# Mutating a nanobody against a Luteipulveratus dehydrogenase

The target was a 3-hydroxyacyl-CoA dehydrogenase from Luteipulveratus, possibly a single domain of it, and the binder was a nanobody of 113 residues. All structures and binding effects here were computed rather than measured, and may be mistaken.

Target sequence: MDFRRPDADPYFGPQATGRADLPDPTAWARQVLAATLESISGARAPHQLTRCMTADVHARVVRRHRVSQRRGAAVQRTQVRRLRVDEPVDGVAEVAAVVVLDERVRAVAMRLNGADGRWLVTELVIG

Starting nanobody: QVQLQESGGGLVQPGGSLRLSCAASGTILSNNFMGWYRQAPGKERELVASIMFDDLLYYAESVEGRFTISRDNVKNTLYLQMNSLKPEDTAMYYCRDLNRRSWGQGTQVTVSS

Co-folded model of the target and the binder:
Amino acid sequence: MDFRRPDADPYFGPQATGRADLPDPTAWARQVLAATLESISGARAPHQLTRCMTADVHARVVRRHRVSQRRGAAVQRTQVRRLRVDEPVDGVAEVAAVVVLDERVRAVAMRLNGADGRWLVTELVIG
Amino acid sequence: QVQLQESGGGLVQPGGSLRLSCAASGTILSNNFMGWYRQAPGKERELVASIMFDDLLYYAESVEGRFTISRDNVKNTLYLQMNSLKPEDTAMYYCRDLNRRSWGQGTQVTVSS
Repeated sequence: MDFRRPDADPYFGPQATGRADLPDPTAWARQVLAATLESISGARAPHQLTRCMTADVHARVVRRHRVSQRRGAAVQRTQVRRLRVDEPVDGVAEVAAVVVLDERVRAVAMRLNGADGRWLVTELVIG
Repeated sequence: QVQLQESGGGLVQPGGSLRLSCAASGTILSNNFMGWYRQAPGKERELVASIMFDDLLYYAESVEGRFTISRDNVKNTLYLQMNSLKPEDTAMYYCRDLNRRSWGQGTQVTVSS
């Protein structure tokens, strides 16, 4: 039990946050959001994201991917400009981002839920 | 107890190449979310590249096309191949295990004529 010294870490309060060994949600969200935007724009195969999101979120990404491929145009640049993460409770991360998609600056909200040491996108809203 | 040791930094001329290595002990890298960060003097530490699932790669725009992240699961080692180096790439480079939120000690890269 390496959890014997909670007072030595100023981040460490009476309720330990270290029982779930989840990746840094900021880096994780940035990588998955960037890949999701590339998929929506037609540049990335959606099956590469299957392990990152719930089936319903993934299905929406697949649908947007198909629309972009049917248009046949050169893939447009995507970008994550700003990304903030808030962790309201253990195993939940709420992500707000500003992105470039379809030559427009757009707001994105994502919700991440952790289970078994992994994050999963459970909600995705692109404004 | 995760320990990460970077190596492969040094002084190189513009246009040159370096390969950074990060040897891990106390953890198995093969399924971990891993990344390279850098910090130039007076600047914040920034993510340069990261790897998830061995096939989901991320690169900062400033290095895309020039840098390649990879790992060797047999050697338990993360790599950053840096090509076409520019003076703007001068920084201390850090390996990070993003699952464990652990940092290495860093290796200096200096690009200068």

Residues are numbered sequentially along each chain, not by an antibody scheme.

The starting nanobody lay against a largely helical patch. Its CDR1 residue Phe33 rested on target Ala27, Trp28 and Gln31. In CDR2, Ser50 hydrogen-bonded to target Gln31, while Met52, Phe53, Leu56 and Tyr58 covered the surface from target Trp28 to Cys52. CDR3 met target Asp24 through Arg96 and Leu98, and framework Glu61 formed a salt bridge with target Arg77.

Each variant was made from the best design so far, called the template, and compared with it.

## 1. F33S/R101H

F33S/R101H was predicted to reduce affinity sharply relative to the template. Phe33 had covered target Ala27, Trp28 and Gln31, while CDR3's Arg101 had skimmed the target loop from Leu22 to Pro25. The variant could not be placed reliably. Serine offers little nonpolar surface and histidine lacks arginine's reach, so either could have been responsible.

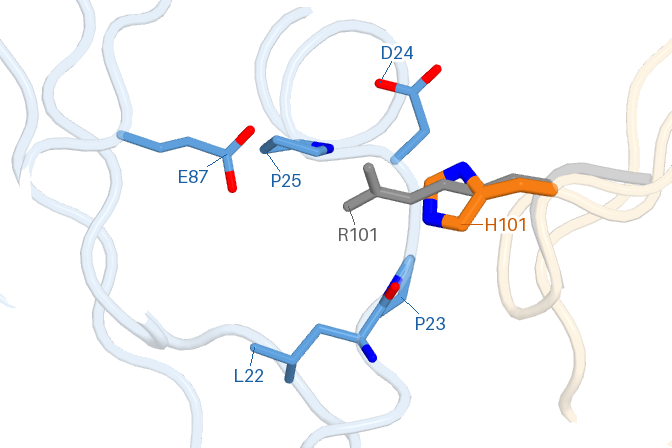
R101H overlaid on the template's pose near target Leu22 to Pro25, with the old side chain gray, the new one orange and target residues blue. Only one of the repeated predictions is pictured each time, with dashes for its possible hydrogen bonds; a bond that most other predictions lack is treated as absent in the text.

## 2. F53Y/L98E

Between the template and F53Y/L98E, the better predicted binder was the variant. Tyr53 stayed against target Arg51 but left Cys52. Glu98 gave up leucine's packing and backbone hydrogen bond, and set a negative charge near target Asp24. These contacts hardly explain the gain, although binder Leu57 acquired a backbone hydrogen bond to target Arg44. This variant became the template.

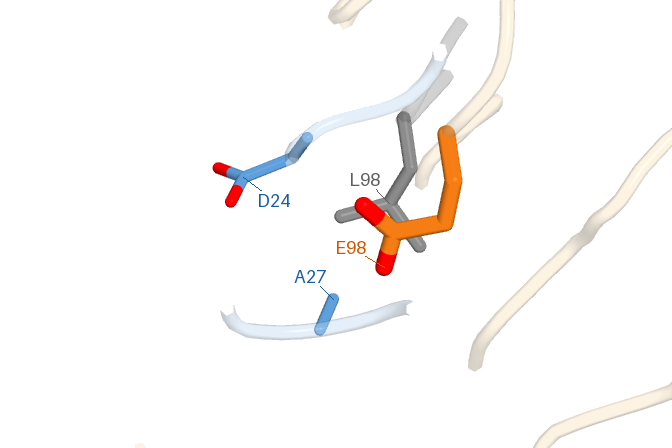
L98E beside target Asp24 and Ala27.

## 3. Y58G/E98M

With Y58G/E98M, the binder's hold was expected to stay about the same. Glycine surrendered the tyrosine's packing against target Gln31 and Ala34. Met98 removed the charge near target Asp24, restored the backbone hydrogen bond there and reached Ala27. Loss and gain may have cancelled, and the template was kept.

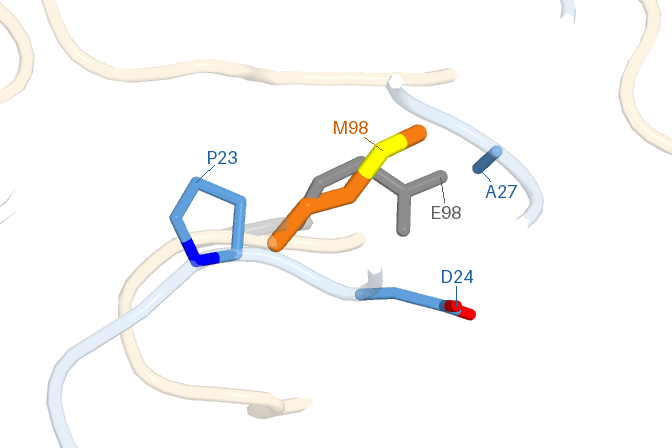
E98M near target Pro23, Asp24 and Ala27.

## 4. R100G/R101K

R100G/R101K was predicted to preserve affinity, leaving the template in place. Neither arginine nor glycine at CDR3 position 100 engaged the target consistently. Arg101 had hydrogen-bonded to the backbone of target Leu22 and Pro23, and lysine kept the Leu22 bond despite lying near the positive target Arg19. Another long, basic donor apparently sufficed.

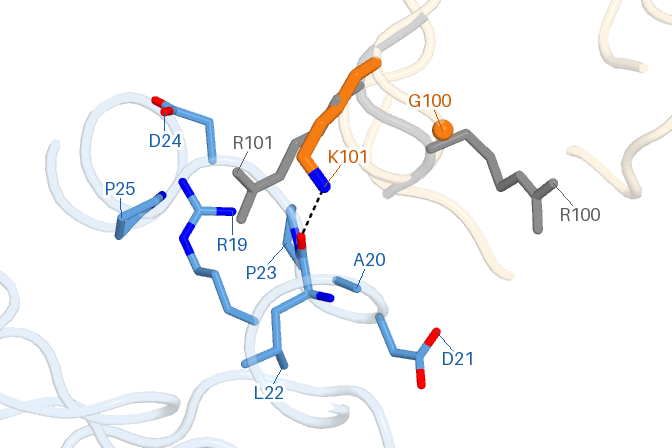
R100G and R101K along target Arg19 to Pro25.

## 5. N99T/R101G

The template was a better modelled binder than N99T/R101G. Threonine, like asparagine, only brushed the target loop around Leu22 and Pro23. Glycine removed Arg101's hydrogen bonds to that loop's backbone, a plausible cost, though the two mutations were not separated.

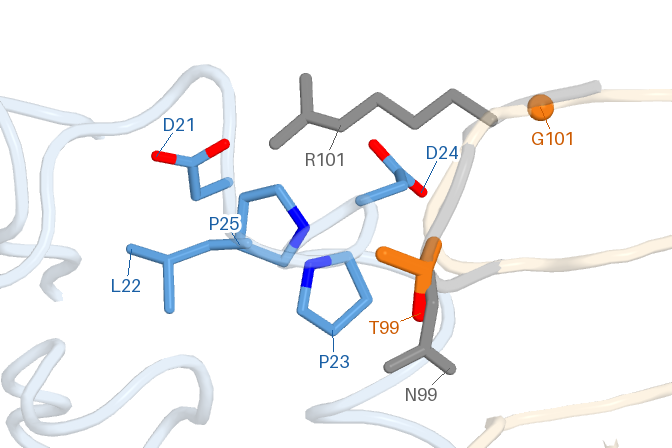
N99T and R101G beside target Asp21 to Pro25.

## 6. F33D/S50K/L56V

Under F33D/S50K/L56V, the predicted hold loosened greatly, and no dependable complex emerged. Aspartate put a charge where Phe33 had met target Trp28, lysine replaced the small serine bonded to target Gln31, and valine shortened a side chain that had reached target Ala35, Arg44 and Leu49. Any of these could have disrupted the fit.

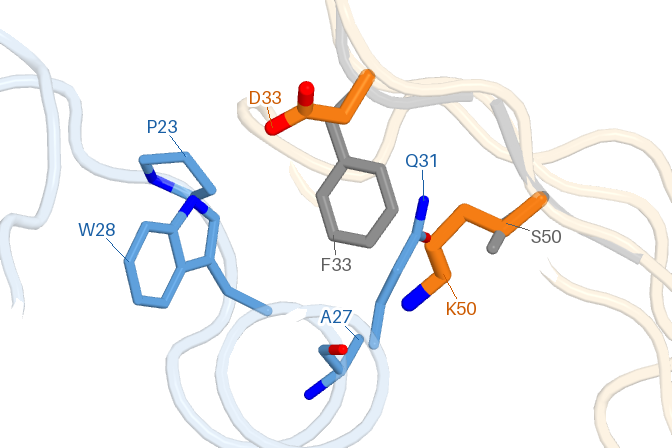
F33D and S50K overlaid on the template's pose near target Trp28 and Gln31.

## 7. Y53F/L57T/N99T

Y53F/L57T/N99T was predicted to lower affinity. Phe53 regained contact with target Cys52, but Thr57 lacked the backbone hydrogen bond that Leu57 had made to target Arg44. Thr99 touched the target's loops only lightly. The lost bond may have mattered, although this was also another weaker variant carrying N99T.

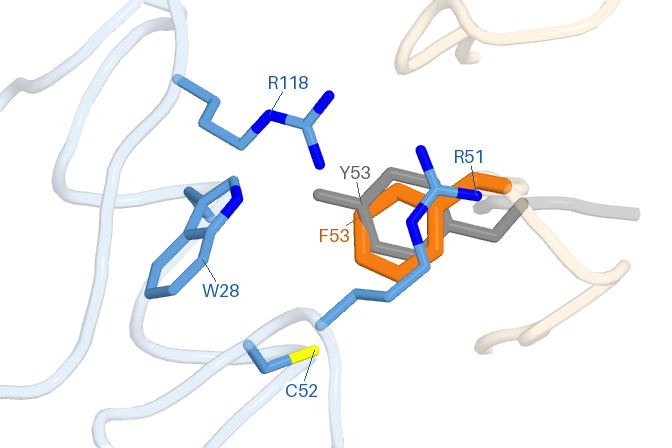
Y53F among target Trp28, Arg51, Cys52 and Arg118.

## 8. Y58P/N99V

Of the template and Y58P/N99V, the template was by far the stronger predicted binder. The variant had no trustworthy placement. Losing Tyr58's contacts with target Gln31 and Ala34 had been tolerated in variant 3, so proline's backbone constraint, or valine's branched, nonpolar side chain in CDR3, seemed a likelier cause.

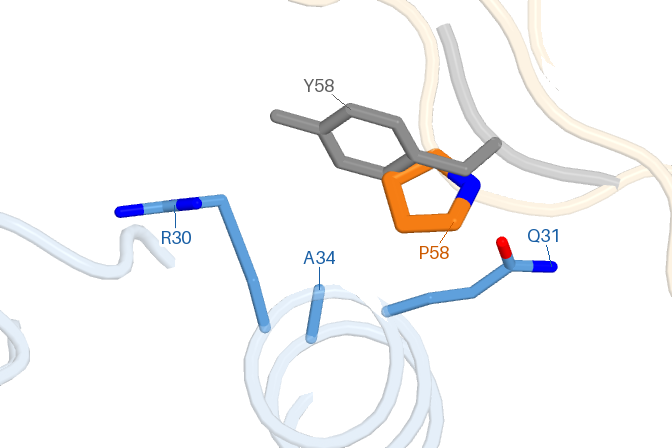
Y58P overlaid on the template's pose near target Arg30, Gln31 and Ala34.

## 9. N31I/F33L

The computed hold changed little with N31I/F33L, and the template stayed. In CDR1, Ile31 lost asparagine's glancing contact with target Arg51. Leu33 still covered target Ala27 and Trp28, exchanging Gln31 for Pro23. This suggested that position 33 could do without an aromatic ring if it remained hydrophobic.

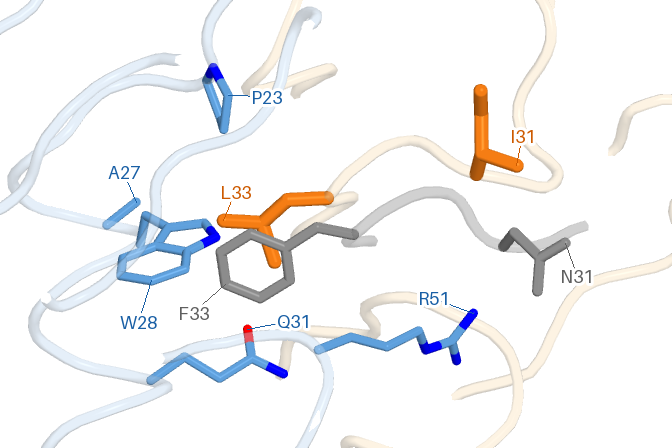
N31I and F33L with target Pro23, Trp28, Gln31 and Arg51.

## 10. L57I/N99T

L57I/N99T was predicted to weaken binding. Ile57 kept the backbone hydrogen bond to target Arg44 and Thr99 remained at the edge of the target loop, while binder Glu61 lost its salt bridge to target Arg77. The mutated residues' contacts explained little, but the recurrence of N99T suggested that asparagine was preferred.

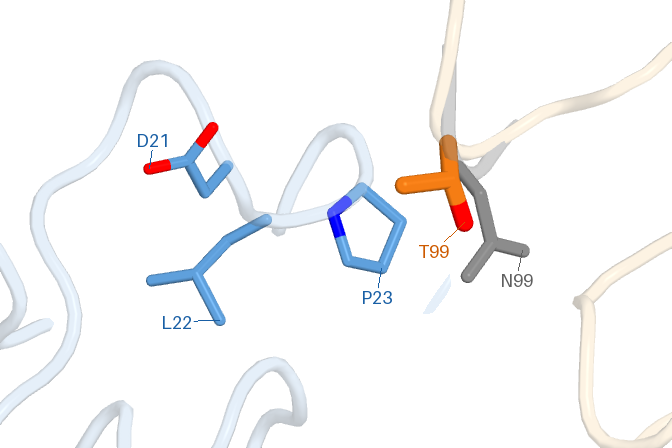
N99T beside target Asp21, Leu22 and Pro23.

## 11. L56V/Y58A/R100I

Against L56V/Y58A/R100I, the template remained the better predicted binder. Val56 contacted target Gln31 instead of Ala35, Arg44 and Leu49, and Ala58 no longer reached target Ala34. Position 100 stayed unengaged, while binder Arg101 lost its bond to target Leu22. Valine may have been too short for the patch that leucine filled.

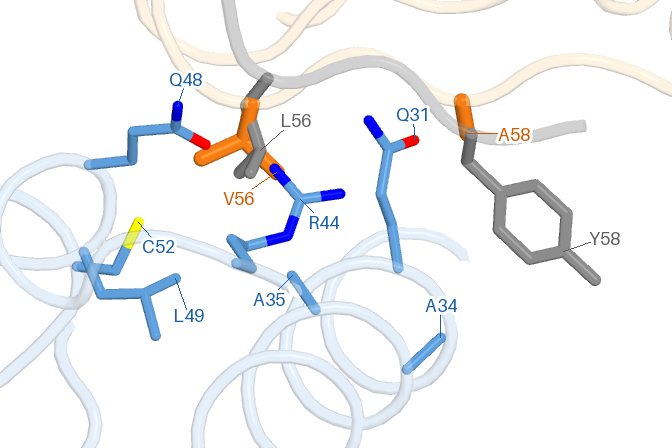
L56V and Y58A with target Gln31, Ala34, Ala35, Arg44 and Leu49.

## 12. E98L/R101F

Once E98L/R101F was introduced, the expected hold became much looser, and the binder's position was uncertain. Leu98 removed the charge near target Asp24 and had been compatible with the starting pose. Suspicion therefore fell more on Phe101, whose ring cannot donate arginine's hydrogen bonds to the backbone of target Leu22 and Pro23.

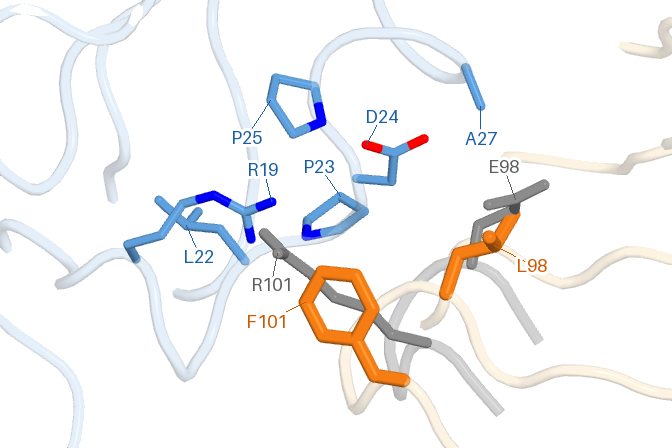
E98L and R101F overlaid on the template's pose near target Leu22 to Ala27.

## 13. F33R/L57R

F33R/L57R was predicted to cut affinity severely, with no credible binding arrangement. One arginine replaced the ring lying against target Ala27 and Trp28, and the other sat where the binder's backbone had bonded to target Arg44. Burying the first charge or bringing the second near Arg44 could each have been costly.

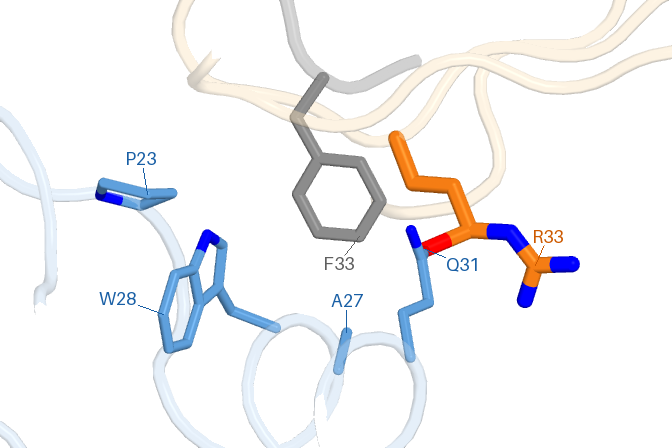
F33R near target Pro23, Ala27, Trp28 and Gln31.

## 14. F33M/Y53H

In the comparison with F33M/Y53H, the variant was the better modelled binder. Flexible, nonpolar Met33 retained phenylalanine's contacts and added target Pro23. His53 still lay against target Arg51 and now hydrogen-bonded to it. Binder Asn99 also gained a bond to the backbone of target Gly117. Either mutation may have helped, and both passed into the new template.

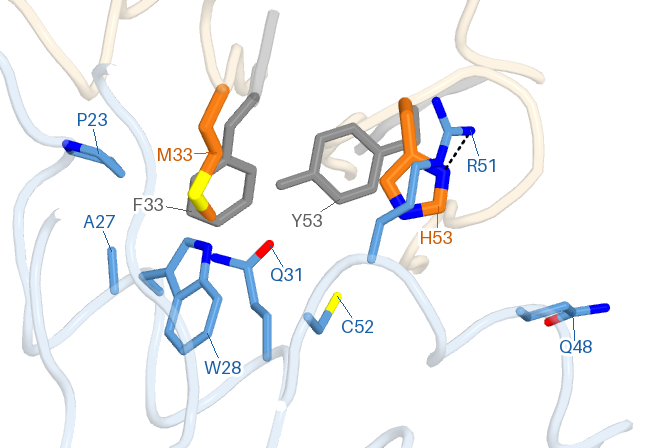
F33M and Y53H with target Pro23, Trp28, Gln31 and Arg51.

## 15. D54G/L57T/R100K

With D54G/L57T/R100K present, the hold was predicted to tighten, and this variant became the template. Asp54 had made no lasting contact, whereas Gly54 grazed target Arg51. Thr57 restored the backbone hydrogen bond to target Arg44, which the previous template lacked, while Lys100 gave up arginine's salt bridge with target Asp21.

Binder His53 now packed against and hydrogen-bonded to target Arg118, perhaps because the adjacent glycine let CDR2 settle differently. L57T had also appeared in the weaker variant 7, so its value may depend on context.

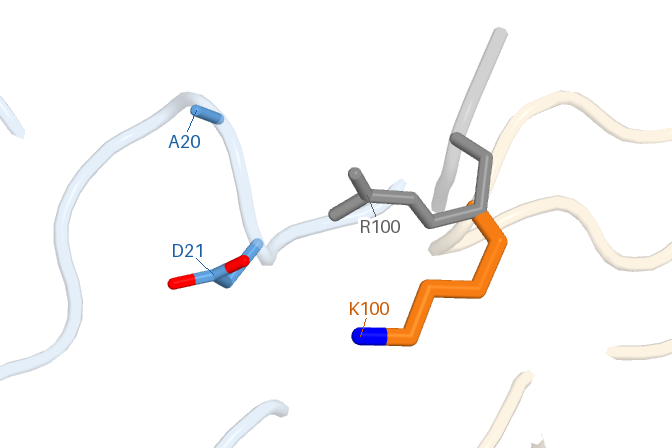
R100K near target Ala20 and Asp21.

## 16. S50T/G54S/Y58W

S50T/G54S/Y58W was predicted to reduce affinity greatly. Thr50 kept the hydrogen bond to target Gln31, Trp58 still lay against that residue, and Ser54 pressed closer to target Arg51. However, binder Leu56 lost target Arg44 and Gln48. The added bulk may have displaced CDR2, though the contacts only partly explain so large a drop.

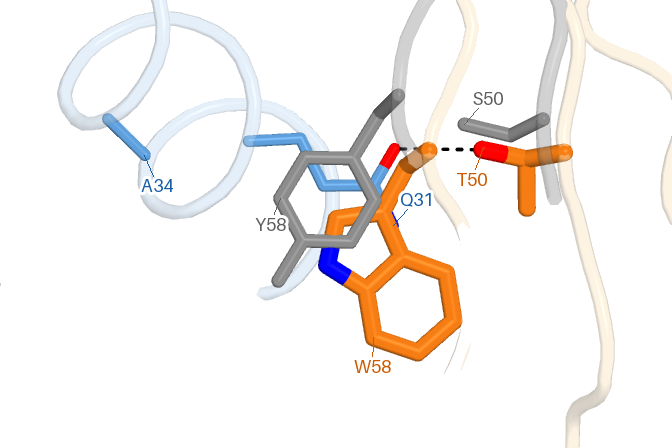
S50T and Y58W near target Gln31 and Ala34.

## 17. M52V/T57R

Between M52V/T57R and the template, the predictions favored the template. Val52 touched target Trp28 instead of methionine's partners, Gln31 and Val32. Arg57 preserved the backbone bond to target Arg44, and binder Leu56 lost target Gln48. Valine's shorter reach or arginine's added charge could have accounted for the decline.

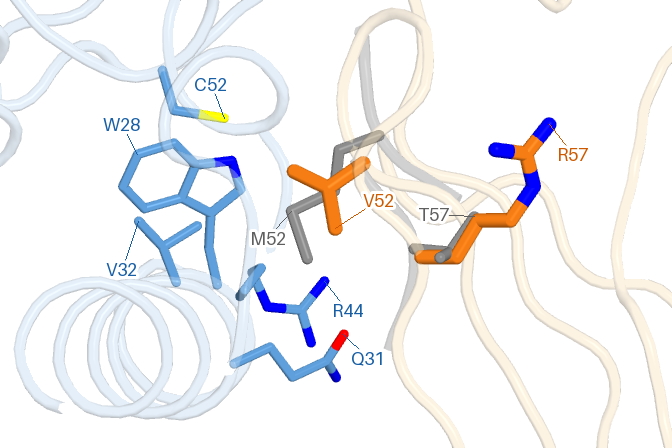
M52V and T57R with target Trp28, Gln31, Val32 and Arg44.

## 18. E98G/N99Q

Given E98G/N99Q, the binder was expected to hold far less tightly. Gly98, like glutamate, only skirted the target loop, and Gln99 kept asparagine's hydrogen bonds to the backbone of target Asp21 and Gly117. These contacts do not explain the loss. Glycine's flexibility or glutamine's extra length might have unsettled CDR3.

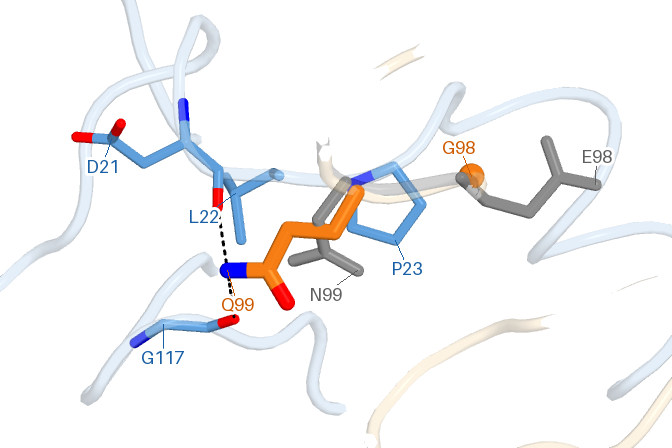
E98G and N99Q near target Asp21, Leu22, Pro23 and Gly117.

## 19. G54D/E98N/N99T

G54D/E98N/N99T was predicted to diminish affinity substantially. Asp54 gained a salt bridge with target Arg51, and Asn98 a backbone hydrogen bond with target Asp24. However, Thr99 lost the bonds to target Asp21 and Gly117, and binder Leu56 left target Gln48, Leu49 and Cys52. Those losses apparently outweighed the new polar contacts.

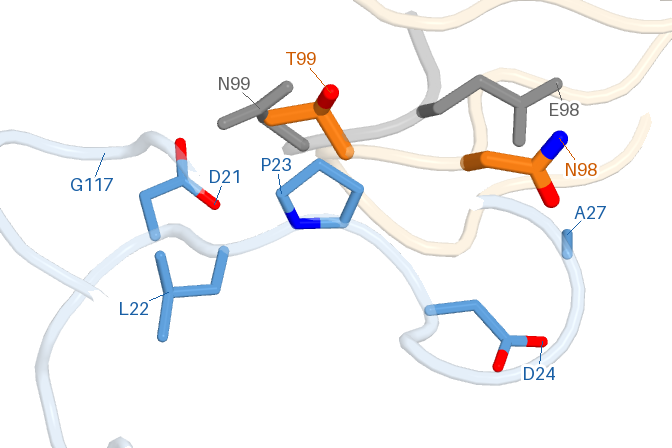
E98N and N99T near target Asp21, Asp24 and Gly117.

## What the target wants from a binder

The best design was variant 15, which differed from the start by F33M/F53H/D54G/L57T/L98E/R100K. Its predicted binding was far better, and its interface was modelled with confidence.

Final nanobody: QVQLQESGGGLVQPGGSLRLSCAASGTILSNNMMGWYRQAPGKERELVASIMHGDLTYYAESVEGRFTISRDNVKNTLYLQMNSLKPEDTAMYYCRDENKRSWGQGTQVTVSS

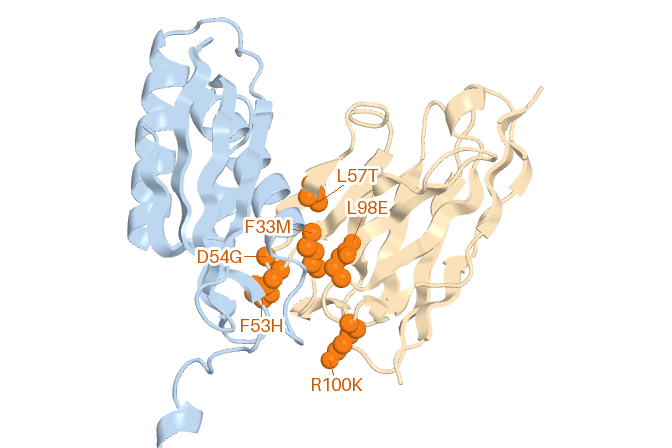
The final complex, with the target pale blue, the binder pale orange and side chains that differ from the start as orange spheres.

Although mutations were never tested singly, the predictions favor nonpolar side chains with enough reach at the center of the interface. Binder Met33 covered target Pro23 and Trp28, Met52 met target Gln31 and Val32, and Leu56 spanned target Ala35, Arg44, Gln48, Leu49 and Cys52.

Around that center, they favor well-placed hydrogen bonds: binder Ser50 to target Gln31, His53 to target Arg118, and the backbone at position 57 to target Arg44. Glycine at 54 accompanied the best fit, and framework Glu61 supplied a salt bridge to target Arg77. In CDR3, they favor asparagine at 99 and arginine or lysine at 101, both bonding to the backbone of the target's loops. Binder positions 31 and 100 appeared more forgiving.

The predictions argue against small polar or charged residues at 33, valine at 52 or 56, arginine at 57, proline or tryptophan at 58, any tested replacement of Asn99, and loss of the long basic side chain at 101. Nearby like charges were tolerated, as with binder Glu64 beside target Glu38, and a new salt bridge did not make up for disturbed packing and lost hydrogen bonds.